# A helical minibinder against S100-A10

The target was protein S100-A10, from Amniota.

Target sequence: MPSQLEHAMETLMFTFHKYAGDKEHLAKEDLRALMDKEFPGFLENQRDPNALDRILRDVEQSRDGRVGFQGFFSLVAGLTIACN

Starting minibinder: SREELREYYKEKFRKMSKEESRKVKREILRKILEALEKSRNMMSEELYEALKNLLEALIESDSELAREFFIESIADVLAMLEENQ

Folding the sequences together gives this model.
Amino acid sequence: MPSQLEHAMETLMFTFHKYAGDKEHLAKEDLRALMDKEFPGFLENQRDPNALDRILRDVEQSRDGRVGFQGFFSLVAGLTIACN
Amino acid sequence: SREELREYYKEKFRKMSKEESRKVKREILRKILEALEKSRNMMSEELYEALKNLLEALIESDSELAREFFIESIADVLAMLEENQ
């Protein structure tokens, strides 16, 4: 039986894999879909055509344009801090 | 660079004793949870609940999994915030 922590991670991983698919990472267009669906209006409110590229650079683990699960968590944590 | 800041913060947290690390982890995660509560309307309810549950579980856990996940995640967050100043 998974621990509370393992269960909570699995739940968030389910959201992550909704956009990453069989990949173990989000590519740029996966991140766009995630932001549009889970954070409705956020990218549009930035009024910056480069906003998604800035976000991607903030959370990619390597300079390969890929965002893993841990980076996804860091993204959401950083957004909540920055928007307050 | 972002990568240098990330490694700097990882090393800093890993040098802490387990008890200091646990206290710092709890303090920082509680602040993130507070920020999440203030911004819950910016995201889907399903995502909000998943994040809240994970933050609460990370705060309560003394496991090495919780410690390593926190260190990797907070290093990213701090590097991101510092570079965007």

All structures and outcomes here came from comparing computer predictions of the interface, and none was measured.

## Helix 3 and the surface around target Phe73

The first step paired the binder mutations A50S and S61D, and came out ahead of the starting design in the prediction. On helix 3, Ala50 had rested against target Leu12, and serine kept that contact while reaching target Thr11 too. In the following loop, Asp61 lay against target Leu5, which Ser61 had only grazed, although binder Leu65 lost touch with target Met9. Closer contact with this stretch of the target may have helped, but neither mutation could be credited alone. Both entered the incumbent, the best design so far and the basis of the next step.

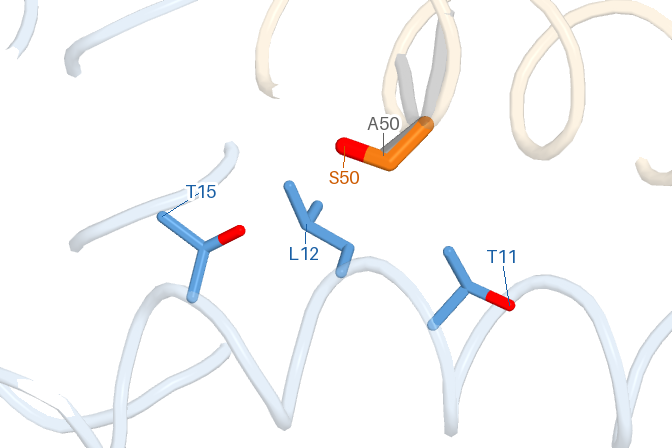
A50S, with the old side chain in gray, the new one in orange, and target Thr11, Leu12 and Thr15 in blue. Only one of the repeated predictions is pictured each time, with dashes for its possible hydrogen bonds; a bond that most other predictions lack is treated as absent in the text.

S73T, on helix 4, made the design less likely to bind, by the model. Binder Ser73 had sat against target Phe73, its backbone hydrogen-bonded to target Ser74. Threonine exchanged that bond for one to target Gln70, while binder Glu72 and Asp76 lost their own bonds to Gln70 and binder Leu81 parted from target Ile81. The extra methyl group probably crowded a close approach between helices, and serine stayed.

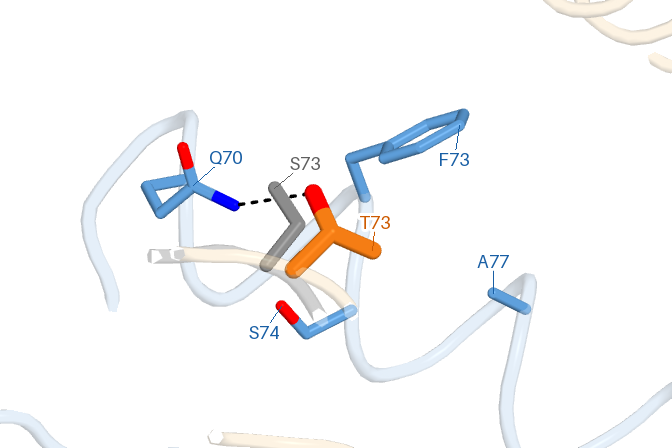
S73T beside target Gln70, Phe73, Ser74 and Ala77.

With D61E, the prediction was essentially unchanged. The longer acid still met target Leu5 and added a hydrogen bond to target Ser3, while binder Leu65 regained target Met9. An exposed hydrogen bond competes with water, which may explain the lack of benefit. The incumbent kept Asp61.

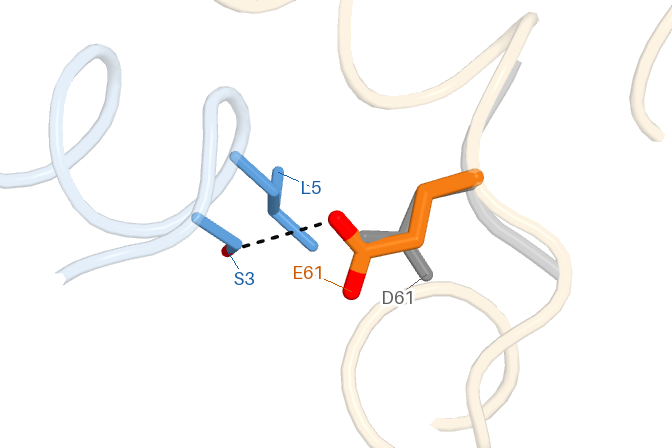
D61E near target Ser3 and Leu5.

L51F, on helix 3, came out ahead in the prediction. Leucine had contacted target Phe73 and Val76, and the phenylalanine ring extended to target Ala77 as well. Binder Leu47 gained target Val76, binder Leu58 gained target Phe73, and binder Met42 traded target Phe42 for Leu79. The broad, rigid ring seemed to fill this hydrophobic surface more completely, and Phe51 was carried forward.

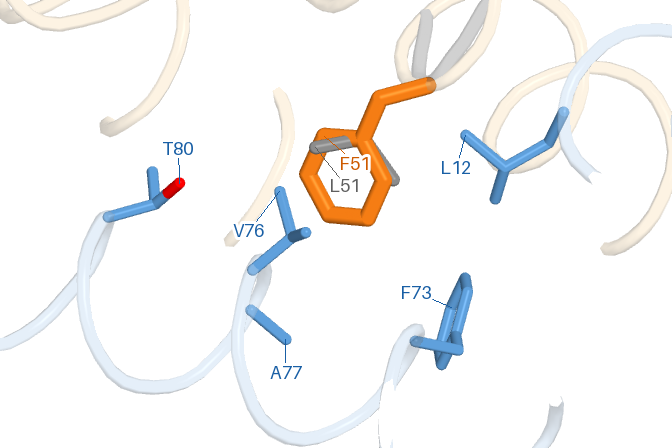
L51F among target Leu12, Phe73, Val76, Ala77 and Thr80.

## Around target Phe39

The next step, M42F on helix 2, finished level with the incumbent. The ring touched target Phe39, Leu79 and Cys83, just as methionine had. With no new partner reached, aromatic bulk apparently offered nothing beyond the flexible chain, and Met42 remained.

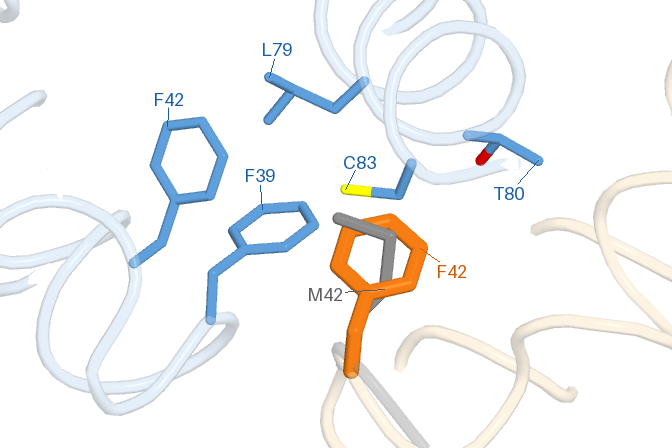
M42F with target Phe39, Phe42, Leu79 and Cys83.

Together, L47Q and A57V fell far behind in the prediction. On helix 3, Leu47 had lain against target Phe39 and Val76. Glutamine kept Phe39 but gave up Val76, meeting target Glu38 and hydrogen-bonding to target Thr15. Val57 added target Ala8 to the alanine's contacts with target Gln4 and Leu5. Burying a polar amide could have been costly, as could wedging in a branched valine, and the step did not separate the two. Neither was kept.

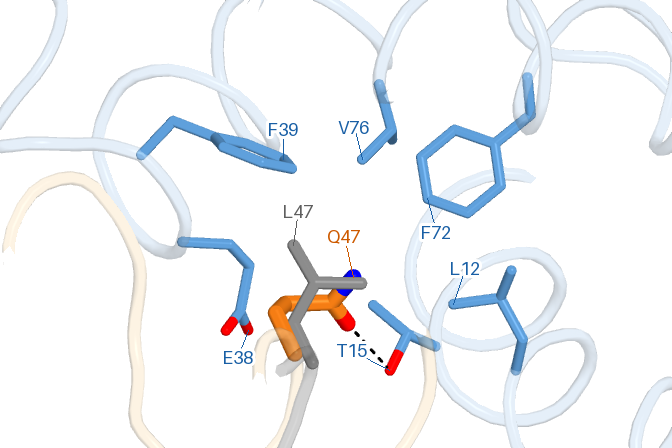
L47Q amid target Leu12, Thr15, Glu38, Phe39 and Val76.

## The rim near target Asp58 and Ile81

N84Q, at the end of binder helix 4, made no appreciable difference to the prediction. Both amides merely brushed target Asp58, so the added length found no firmer hold. The binder retained Asn84.

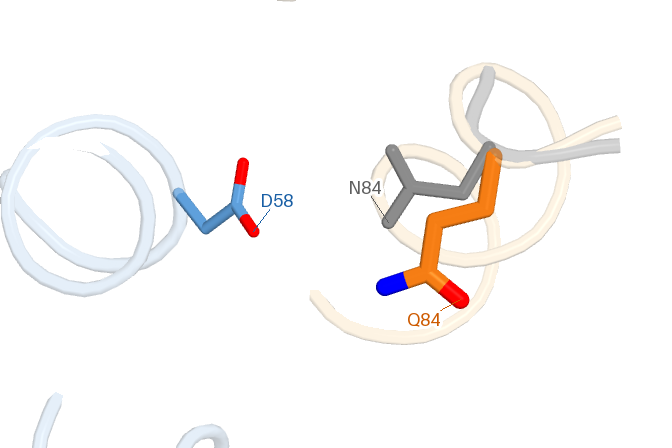
N84Q opposite target Asp58.

A step combining A35L, S39A, S44T and E83F was more likely to bind, by the model, and became the incumbent. On helix 2, Leu35 preserved a backbone hydrogen bond to target Asn84 and laid its side chain against that residue and target Ile81. Ala39 skimmed target Asn84, losing the serine's faint contact with target Thr80. In the loop, Thr44 reproduced the serine's hydrogen bonds to target Glu38, and on helix 4 neither Glu83 nor Phe83 had a lasting partner. The new hydrophobic contact of Leu35 was the most visible explanation, but no variant isolated it.

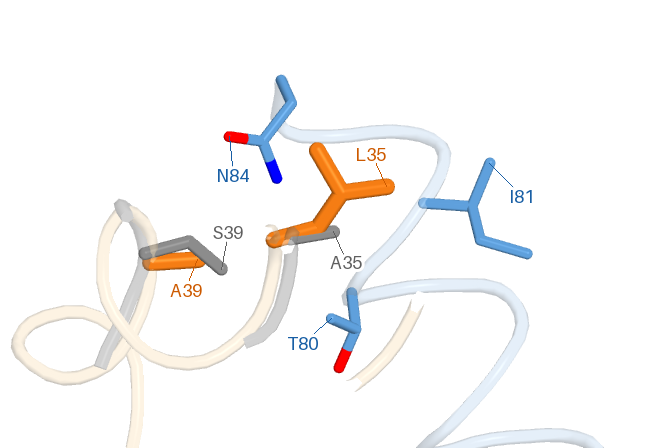
A35L and S39A alongside target Thr80, Ile81 and Asn84.

I32Y with S73E came out far behind in the prediction. On helix 2, tyrosine scarcely reached target Ile81, against which Ile32 had rested. Binder Glu73 contacted target Gln70 and Phe73 but lacked the backbone bond to target Ser74. Despite some gains elsewhere, binder Leu35 also lost target Ile81, and the salt bridge from binder Glu46 to target Lys18 opened. A larger, charged residue plausibly suited position 73 poorly, though the tyrosine may have shared the blame. Both were discarded.

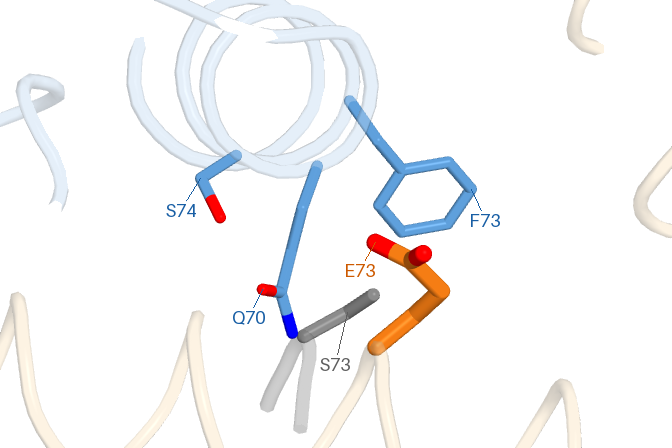
S73E next to target Gln70, Phe73 and Ser74.

## Helix 4 and the loop facing target Glu38

F69Y, on helix 4, left the design about as likely to bind, by the model. Binder Phe69 had touched target Met9, Phe69, Gln70 and Phe73, of which tyrosine kept Met9 and Phe73. Binder Val77 picked up target Phe73 and Ala77, while the salt bridges from binder Arg2 and Glu3 to target Asp58 and Arg63 disappeared. Gains and losses may have cancelled, and phenylalanine stayed.

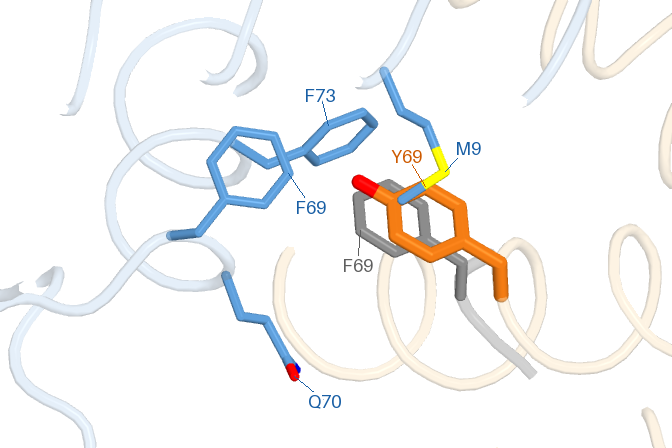
F69Y facing target Met9, Phe69, Gln70 and Phe73.

The loop mutation T44P also drew level with the incumbent. Proline has neither a backbone NH nor a hydroxyl, so it lost the threonine's hydrogen bonds to target Glu38 while staying in contact with it. Those bonds were perhaps worth little, or were offset by a new one from binder Arg6 to the backbone of target Asp58. Thr44 was retained.

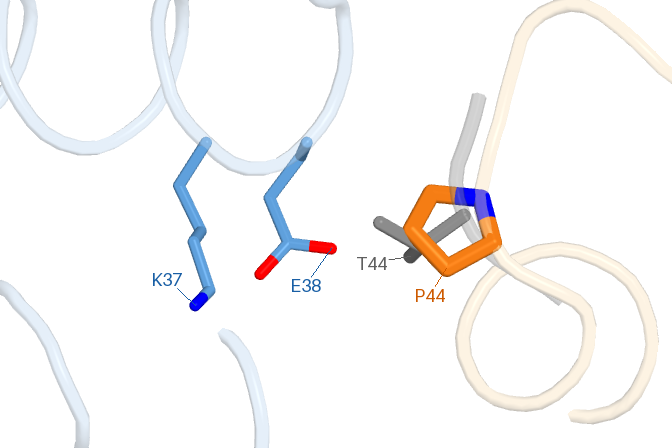
T44P beside target Lys37 and Glu38.

For L65M, on helix 4, the prediction hardly moved. Methionine leaned on target Leu5 as leucine had, and a new hydrogen bond from binder Asp76 to target Gln61 brought no evident advantage. Either nonpolar chain seemed adequate, and the incumbent stood.

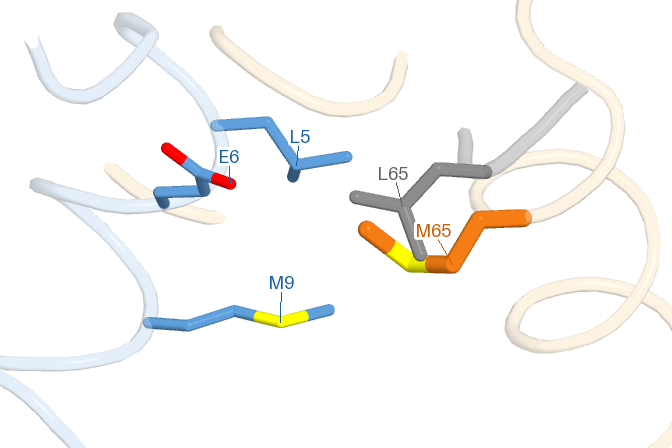
L65M near target Leu5, Glu6 and Met9.

## Across the hydrophobic face

I32W, M42Y, L58R and S73Y together were far less likely to bind, by the model, and were dropped. In the incumbent, Ile32 had met target Ile81, Met42 the patch around target Phe39, Leu58 target Leu5 and Phe73, and Ser73 target Phe73 and Ser74. The mutant could not be placed reliably on the target, so its contacts offered no explanation. Added bulk and a charge in a nonpolar region were plausible causes.

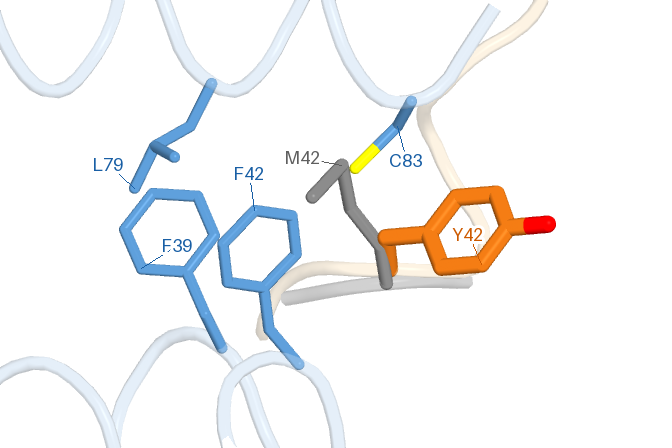
M42Y with target Phe39, Phe42, Leu79 and Cys83.

The pair F51M and F69V landed far behind in the prediction. Binder Met51 kept the ring's partners and even added target Leu12, whereas binder Val69 held target Met9 and Phe69 but lost target Gln70 and Phe73. Removing both rings probably thinned the packing around target Phe73, although the cost could not be divided between them. The incumbent kept both phenylalanines.

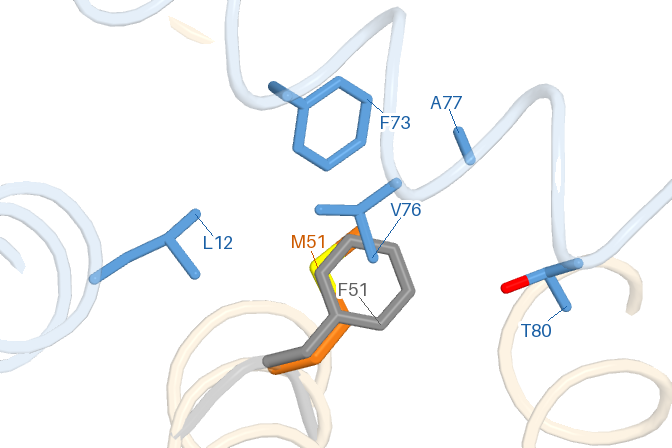
F51M among target Leu12, Phe73, Val76, Ala77 and Thr80.

Combining E46S, F51V, F69L and S73F put the design behind in the prediction. Binder Ser46 could not maintain the salt bridge to target Lys18, Val51 reached only target Val76, and Leu69 lay against just target Leu5 and Met9. The binder's new Phe73 covered target Met9, Phe69, Gln70 and Phe73, the former partners of its ring at position 69, but lost the bond to target Ser74. It may have partly filled the vacated space, yet none of these mutations was adopted.

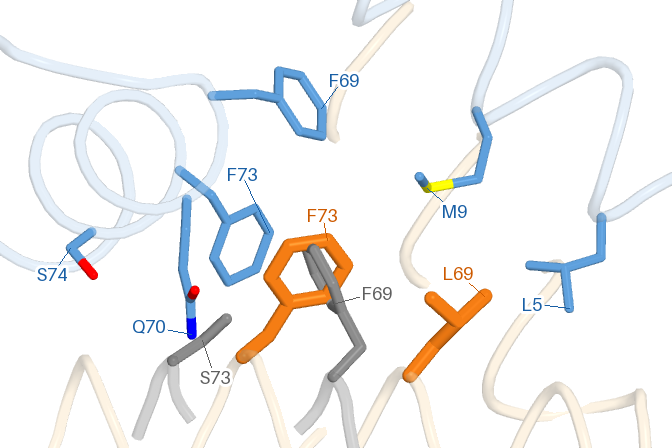
S73F and F69L opposite target Leu5, Met9, Phe69, Gln70, Phe73 and Ser74.

M43I with S73F came out far behind in the prediction, leaving the incumbent in place. In the loop, Ile43 touched target Phe39 as methionine had. With the binder's Phe51 and Phe69 still present, the ring at position 73 met target Phe73 and Ala77, and the bond to target Ser74 was again missing. Crowding there would fit the other substitutions of Ser73, though a cost from M43I could not be excluded.

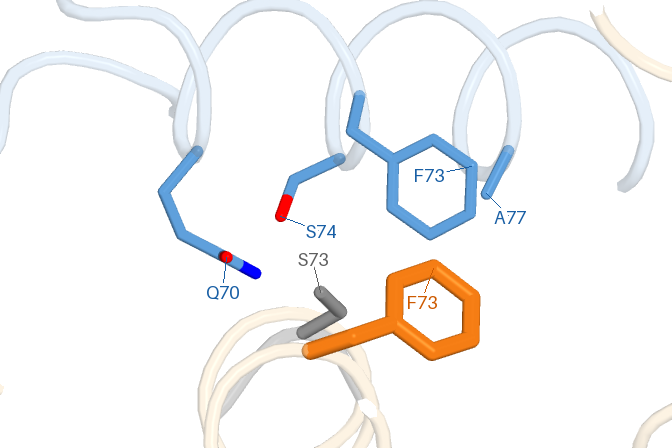
S73F beside target Gln70, Phe73, Ser74 and Ala77.

## The interface as a whole

The best design carried A35L, S39A, S44T, A50S, L51F, S61D and E83F, and came out far ahead of the starting design in the prediction.

Its sequence: SREELREYYKEKFRKMSKEESRKVKREILRKILELLEKARNMMTEELYESFKNLLEALIEDDSELAREFFIESIADVLAMLEFNQ

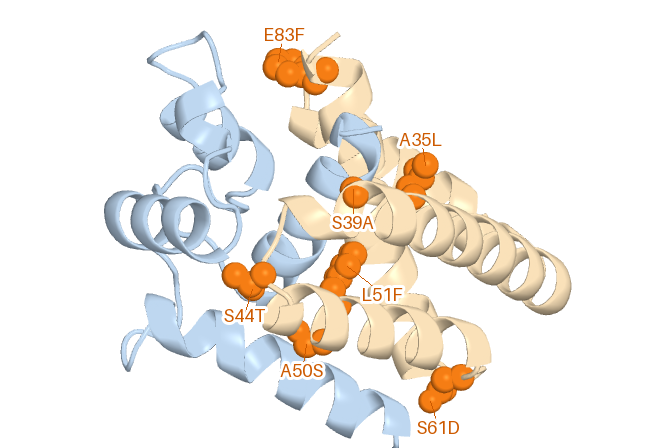
The final complex, with the target in pale blue, the binder in pale orange and side chains that differ from the start as orange spheres.

The predictions favored a hydrophobic binder face centred on target Phe73. Binder position 51 did better with phenylalanine than leucine, position 69 accepted either phenylalanine or tyrosine, and Leu54, Leu55 and Leu58 completed the cluster. Nonpolar side chains at binder positions 42, 43 and 47 covered target Phe39, while Ile32 and Leu35 covered target Ile81. Leu35, Ser50 and Asp61 were favored only as members of combined steps.

Binder position 73 appeared to need a small side chain, since every design that replaced its serine fell behind, although only threonine was tested alone. The predictions also went against combinations that removed both rings at positions 51 and 69, or put polar residues in place of Leu47 or Leu58. Adding or removing peripheral hydrogen bonds at binder positions 61 and 44 changed little, suggesting that nonpolar fit at the centre mattered more.